Improving a nanobody against a KTSC domain-containing protein

The target is a KTSC domain-containing protein from Salisediminibacterium.

Target sequence: MEQTTIRDGYFDHLKFDDSNKQLHVRFSSGKYFLHYEVNKFDYIGLLSSSQMRRYYEDTILKKYPPEDMKN

Starting nanobody, numbered sequentially along the chain: QVQLVESGGGLVRPGGSLRLSCAASGSVFKILDMGWYRQAPGKQRELVARIYRGGIIDYADSVKGRFTISRDNAKNAVYLQMNSLKPEDTAVYYCNAVVKGDVMKEYWGQGTQVTVSS

Predicted structure:
Amino acid sequence: MEQTTIRDGYFDHLKFDDSNKQLHVRFSSGKYFLHYEVNKFDYIGLLSSSQMRRYYEDTILKKYPPEDMKN
Amino acid sequence: QVQLVESGGGLVRPGGSLRLSCAASGSVFKILDMGWYRQAPGKQRELVARIYRGGIIDYADSVKGRFTISRDNAKNAVYLQMNSLKPEDTAVYYCNAVVKGDVMKEYWGQGTQVTVSS
Repeated sequence: MEQTTIRDGYFDHLKFDDSNKQLHVRFSSGKYFLHYEVNKFDYIGLLSSSQMRRYYEDTILKKYPPEDMKN
Repeated sequence: QVQLVESGGGLVRPGGSLRLSCAASGSVFKILDMGWYRQAPGKQRELVARIYRGGIIDYADSVKGRFTISRDNAKNAVYLQMNSLKPEDTAVYYCNAVVKGDVMKEYWGQGTQVTVSS
């Protein structure tokens, strides 16, 4: 399982479970989304993007509706 | 097309260190990330470390604090410094790269054996 600290003012950190194809997103606001059935290449595209928030909102949120984990 | 060539594997005692190298050649301009996976006998291949084009780095939880990935952009190479090696680190280590073209493609090296044993 991969865990990446971003802390860019929007994301706090990301965790990608490649075995289960699950992307965990913790936001700087304290929100926590879980995305199911996430393709590895979309995760790699996100982490390689020069505009990560835009990629997330335009690609990840649209392709993989999240579960709001409400903590 | 991208070709990946690993080196640096070998036999080492527990607590020892090794440094793996992977050189990329070919259409390297479009590489999005480079990294290392490993596969032990009877187990699935797993991520060890990955460095993205923008400099973000992922580590597997099991290697954090012991392994360090680094990149030489001029040589199109990545390195894995493996410290405090344990028998559980024994595996074939594969270099990996994902390349953006019209579609995304994944490339693998041939693998290098790392054995941690007394």

Every structure and outcome here reflects a computed prediction of the interface, and none has been measured in a laboratory.

Problem 1. How does the substitution E106D, in the nanobody's CDR3, compare with the starting design?

Solution. Predicted binding is much weaker. Binder E106 forms a salt bridge with target K40 and rests against target F41, whereas the candidate has no reliable placement. Aspartate keeps the charge but is one carbon shorter, so reach probably matters here.

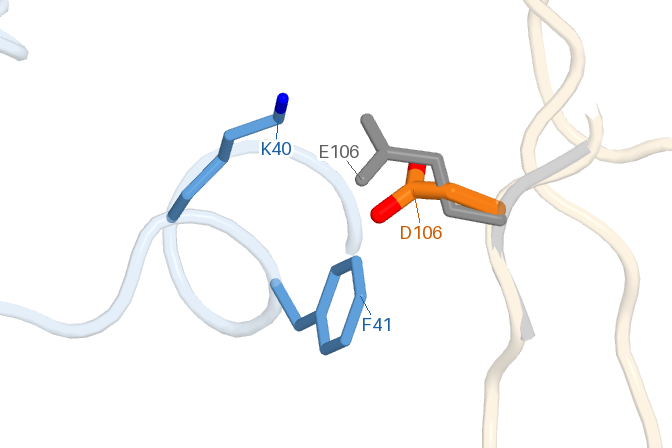
E106D beside target K40 and F41, with the old side chain in gray, the new one in orange and target residues in blue. Only one of the repeated predictions is pictured each time, with dashes for its possible hydrogen bonds; the discussion ignores those that don't recur across predictions.

Problem 2. What happens when the starting design receives D58Y in CDR2 and E106A in CDR3?

Solution. The pair greatly weakens predicted binding, and no dependable complex emerges. Binder D58 originally hydrogen bonds to target T4 and Y43, and tyrosine needs far more room. Alanine at 106 cannot form the salt bridge to target K40. Either substitution could be responsible.

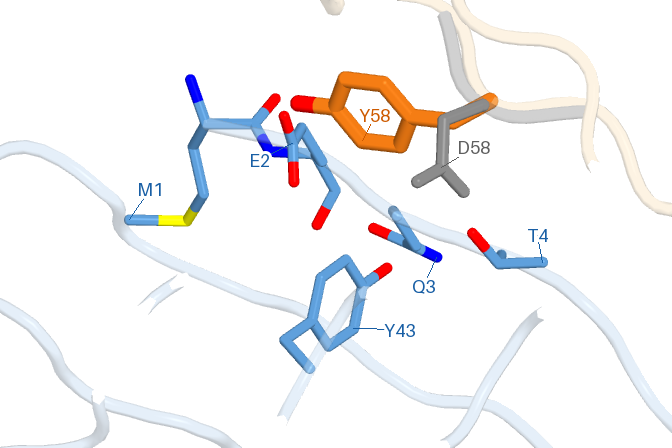
D58Y with target M1, E2, Q3, T4 and Y43.

Problem 3. What does Y52K, in CDR2, do to the starting design?

Solution. It gives much weaker predicted binding. Binder Y52 lies against I44 and L47 on the target's helix. The candidate's pose is uncertain, but trading a flat ring for a flexible, charged chain plausibly suits this hydrophobic patch poorly.

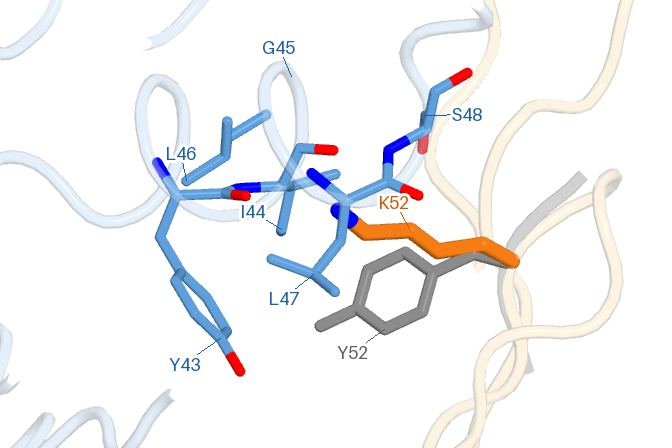
Y52K near target Y43, I44, L47 and S48.

Problem 4. How does the starting design respond to D33S in CDR1 together with I56E in CDR2?

Solution. Predicted binding becomes far weaker, with no trustworthy pose. Binder D33 only grazes target I44, while binder I56 nestles against target L47 and M52. A charge among those nonpolar side chains is the likelier problem, though this candidate cannot separate the substitutions.

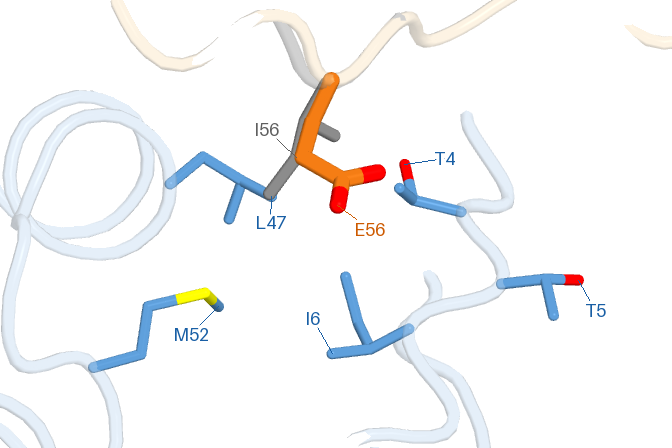
I56E with target T4, I6, L47 and M52.

Problem 5. What follows from making Y52F in the starting design's CDR2?

Solution. Predicted binding is much stronger, and this candidate becomes the working design. Binder F52 keeps the contacts with target I44 and L47 and adds target Y43. Binder D33 now also packs against target I44, and binder D58 against target Y43. Removing the hydroxyl may let the ring settle against the helix without burying a polar group.

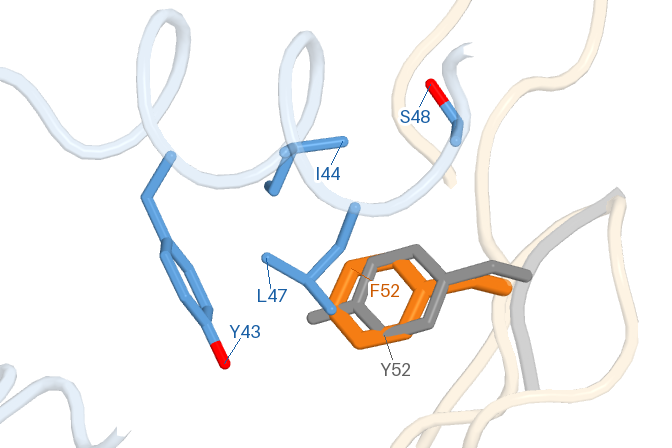
Y52F with target Y43, I44, L47 and S48.

Problem 6. How does the working design fare with F52R in CDR2?

Solution. Its predicted binding is far weaker. Phenylalanine touches target Y43, I44 and L47, but the arginine candidate cannot be placed with confidence. As with lysine, a long charged side chain seems ill suited to this patch.

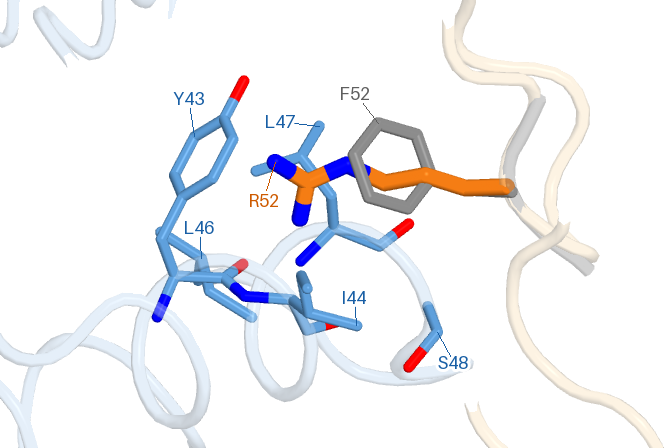
F52R near target Y43, I44, L47 and S48.

Problem 7. What is the effect of I57L and Y59L, both in CDR2?

Solution. Predicted binding is about the same, and neither substitution is kept. Either side chain at binder position 57 merely brushes target T4. Position 59 exchanges faint contact with target M1 and E2 for faint contact with Q3. These side chains appear to contribute little.

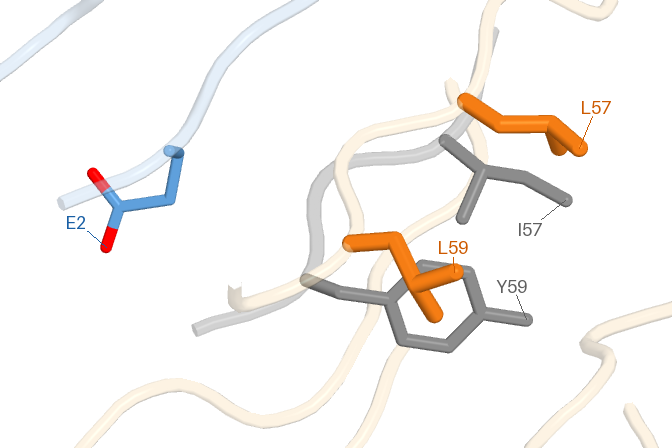
I57L and Y59L with target E2.

Problem 8. What if CDR2 carries I57E instead?

Solution. There is essentially no change in predicted binding, so the working design retains I57. Glutamate, like isoleucine, only skims target T4. Tolerance of both leucine and a charged residue suggests that this side chain lies largely outside the interface.

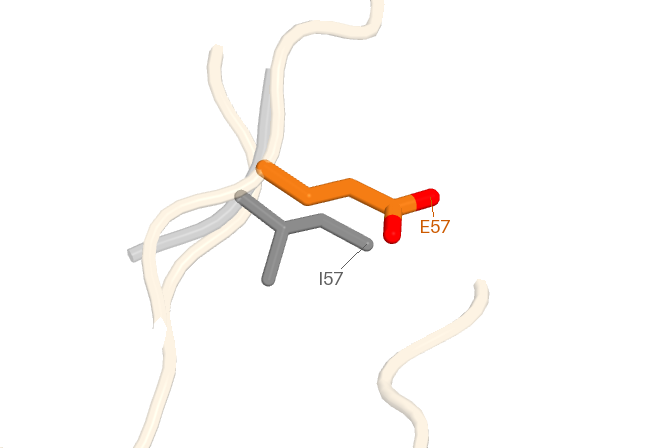
I57E, with no target residue near enough to be drawn.

Problem 9. How does V98A, in CDR3, affect the working design?

Solution. Much weaker binding is predicted. Binder V98 sits against F41 and I44 on the target's helix, and the alanine candidate has no well-defined pose. The smaller side chain probably leaves a gap in this hydrophobic contact.

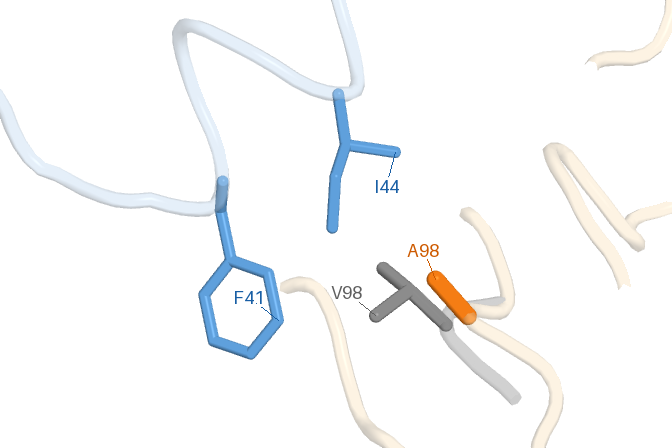
V98A with target F41 and I44.

Problem 10. What does F52W do in CDR2?

Solution. It makes predicted binding far weaker and leaves the pose unresolved. Tryptophan is also aromatic, but its double ring may be too large for the space phenylalanine occupies beside target Y43, I44 and L47. Size seems to matter as well as chemistry.

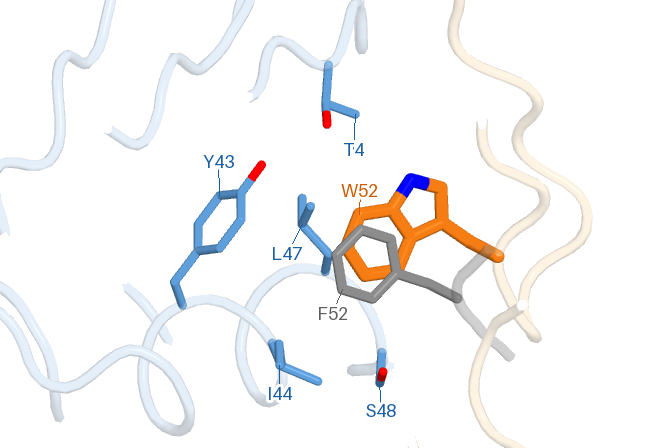
F52W with target T4, Y43, I44, L47 and S48.

Problem 11. How does a candidate with R50P in CDR2 compare?

Solution. Predicted binding is much weaker, and no convincing complex is found. In the working design, binder R50 forms a salt bridge with target D18 and leans on target Y43. Proline has neither the charge nor the reach, and it may also distort the nanobody's backbone.

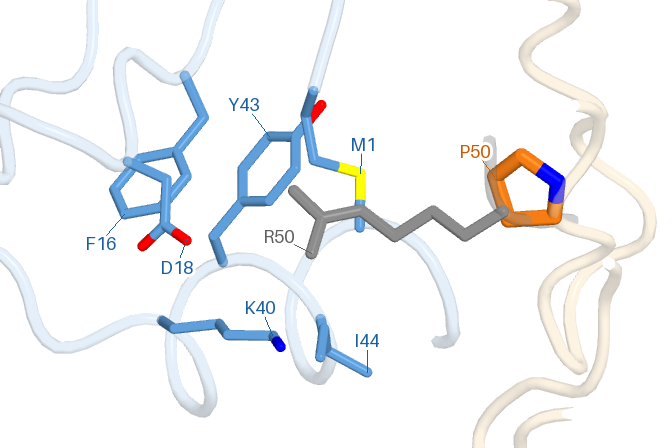
R50P with target D18, K40, Y43 and I44.

Problem 12. What happens with D33S alone, in CDR1?

Solution. Predicted binding holds about level, and D33 stays. Aspartate packs against target I44 and serine scarcely reaches it, so that contact seems dispensable. This points to I56E as the culprit in the earlier pair, although that candidate still had tyrosine at binder position 52.

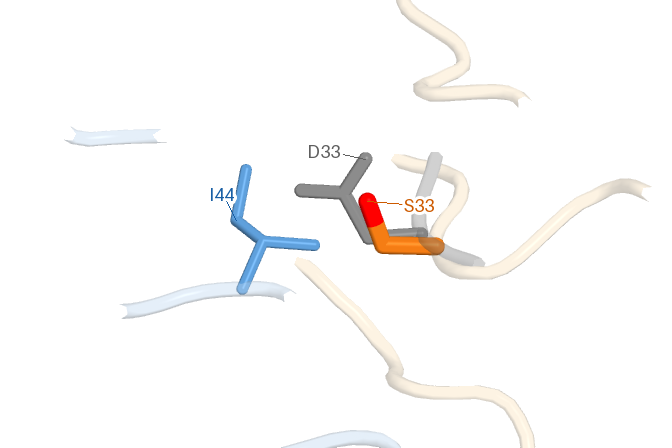
D33S beside target I44.

Problem 13. What comes of combining G54T and I56L in CDR2?

Solution. Predicted binding is stronger, and both substitutions join the working design. Binder G54 has no consistent target contact, whereas threonine hydrogen bonds to the backbone of target L47 and touches target S48. Leucine at 56 keeps isoleucine's contacts with target T4, I6 and L47 and adds M52. Binder R53 also gains packing and a hydrogen bond to the backbone at target S48. Both new side chains plausibly help, but their shares are unknown.

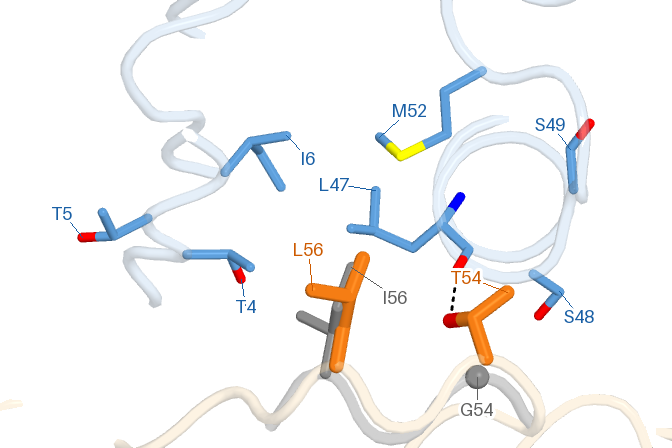
G54T and I56L with target T4, I6, L47, S48 and M52.

Problem 14. How does R53H, in CDR2, change the working design?

Solution. The candidate has weaker predicted binding and is set aside. Histidine, like arginine, packs against target S48 and hydrogen bonds to its backbone, so the local contacts do not explain the result. Elsewhere, binder F52 loses target Y43 and binder R50 approaches the like-charged target K40. These shifts may outweigh a new hydrogen bond from binder Y37 to target D18 and new packing of R50 against target I44.

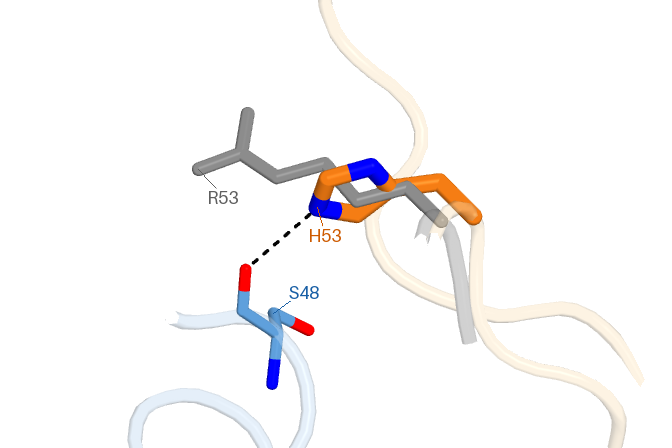
R53H beside target S48.

Problem 15. What is the result of L32I in CDR1 with R53L in CDR2?

Solution. Together they give far weaker predicted binding. Isoleucine at 32 still touches target I44 and S48, but the hydrogen bond from its backbone to S48 is gone. Leucine at 53 keeps none of arginine's hold on target S48. Binder R50 also loses its salt bridge to target D18, and both R50 and F52 part from target Y43. The lost polar contacts probably matter, though neither substitution can be blamed alone.

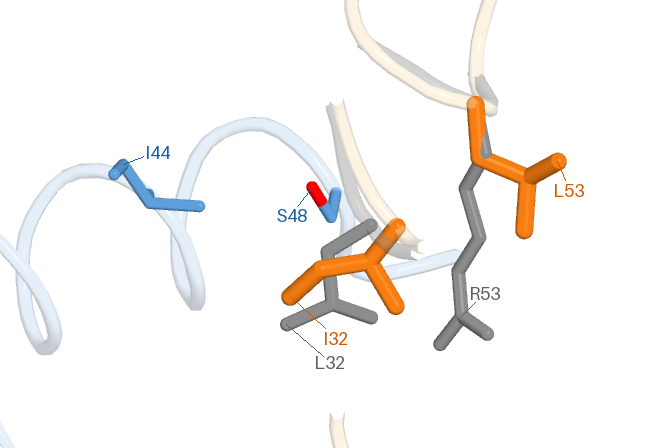
L32I and R53L with target I44 and S48.

Problem 16. How does the working design respond to D58A in CDR2?

Solution. Predicted binding becomes much stronger, and the substitution is carried forward. Aspartate hydrogen bonds to target T4 and Y43, while alanine rests against target E2. New backbone-to-backbone hydrogen bonds join binder Y59 to target Q3 and binder D61 to target M1, and binder T54 reaches target S49. In exchange, binder R50 leaves target D18 and Y43, and binder L56 leaves target L47. A small neutral residue may relieve repulsion from target E2 and let the two backbones draw together.

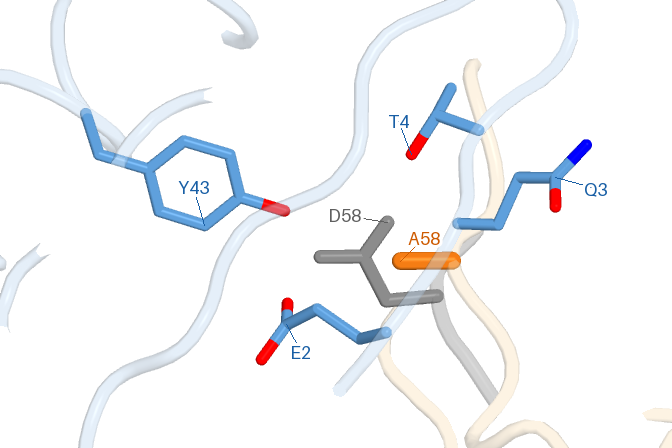
D58A with target E2, Q3, T4 and Y43.

Problem 17. What do F52I and T54Y do together in CDR2?

Solution. They make predicted binding much weaker, and neither is kept. Isoleucine at 52 touches target L47 and S48 but misses Y43 and I44. Tyrosine at 54 lies along target S48, S49 and S50 without threonine's hydrogen bond to the backbone of target L47. Binder L32 and R53 also lose their hydrogen bonds with target S48. Poorer packing at 52, added bulk at 54 or both could be the cause.

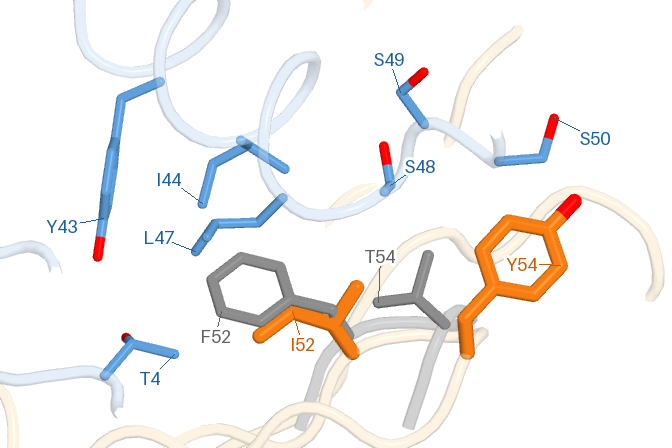
F52I and T54Y with target Y43, I44, L47, S48, S49 and S50.

The best design overall carries Y52F, G54T, I56L and D58A, all in CDR2, and its predicted binding is much stronger than that of the starting nanobody.

Final sequence: QVQLVESGGGLVRPGGSLRLSCAASGSVFKILDMGWYRQAPGKQRELVARIFRTGLIAYADSVKGRFTISRDNAKNAVYLQMNSLKPEDTAVYYCNAVVKGDVMKEYWGQGTQVTVSS

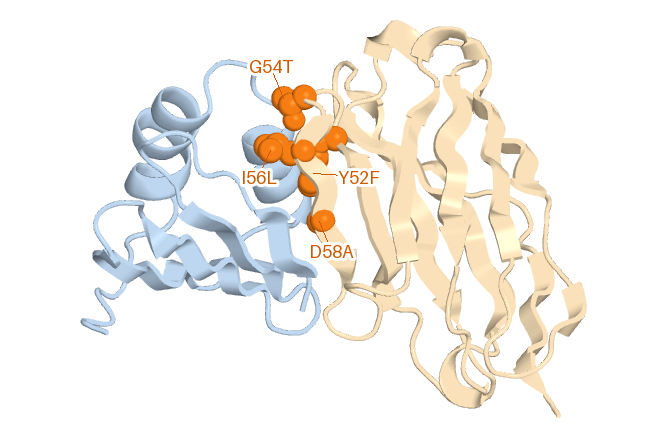
The whole final complex, with the target in pale blue, the binder in pale orange and side chains that differ from the start as orange spheres.

The predictions favor a binder that covers target F41, Y43, I44 and L47 with closely fitting nonpolar side chains. Phenylalanine is the best residue tried at binder position 52, and valine is preferred to alanine at 98, with binder M104 also touching target F41. Around target L47 and S48 they favor hydrogen bonds from binder R53, T54 and the backbone of L32. Binder L56, introduced together with T54, packs against target T4, I6 and M52.

Beside the target's N-terminal strand, the predictions favor a small, neutral alanine at binder position 58, accompanied by backbone pairing. Charges are favored where they have partners, as binder E106 has in target K40 and binder R50, in the final model, has in target E2. Binder positions 33, 57 and 59 appear to allow some variation. The changes to avoid are positive charge or extra bulk at 52, shorter side chains at 98 or 106, proline at 50, histidine at 53 and, less certainly, leucine at 53 or a negative charge at 56.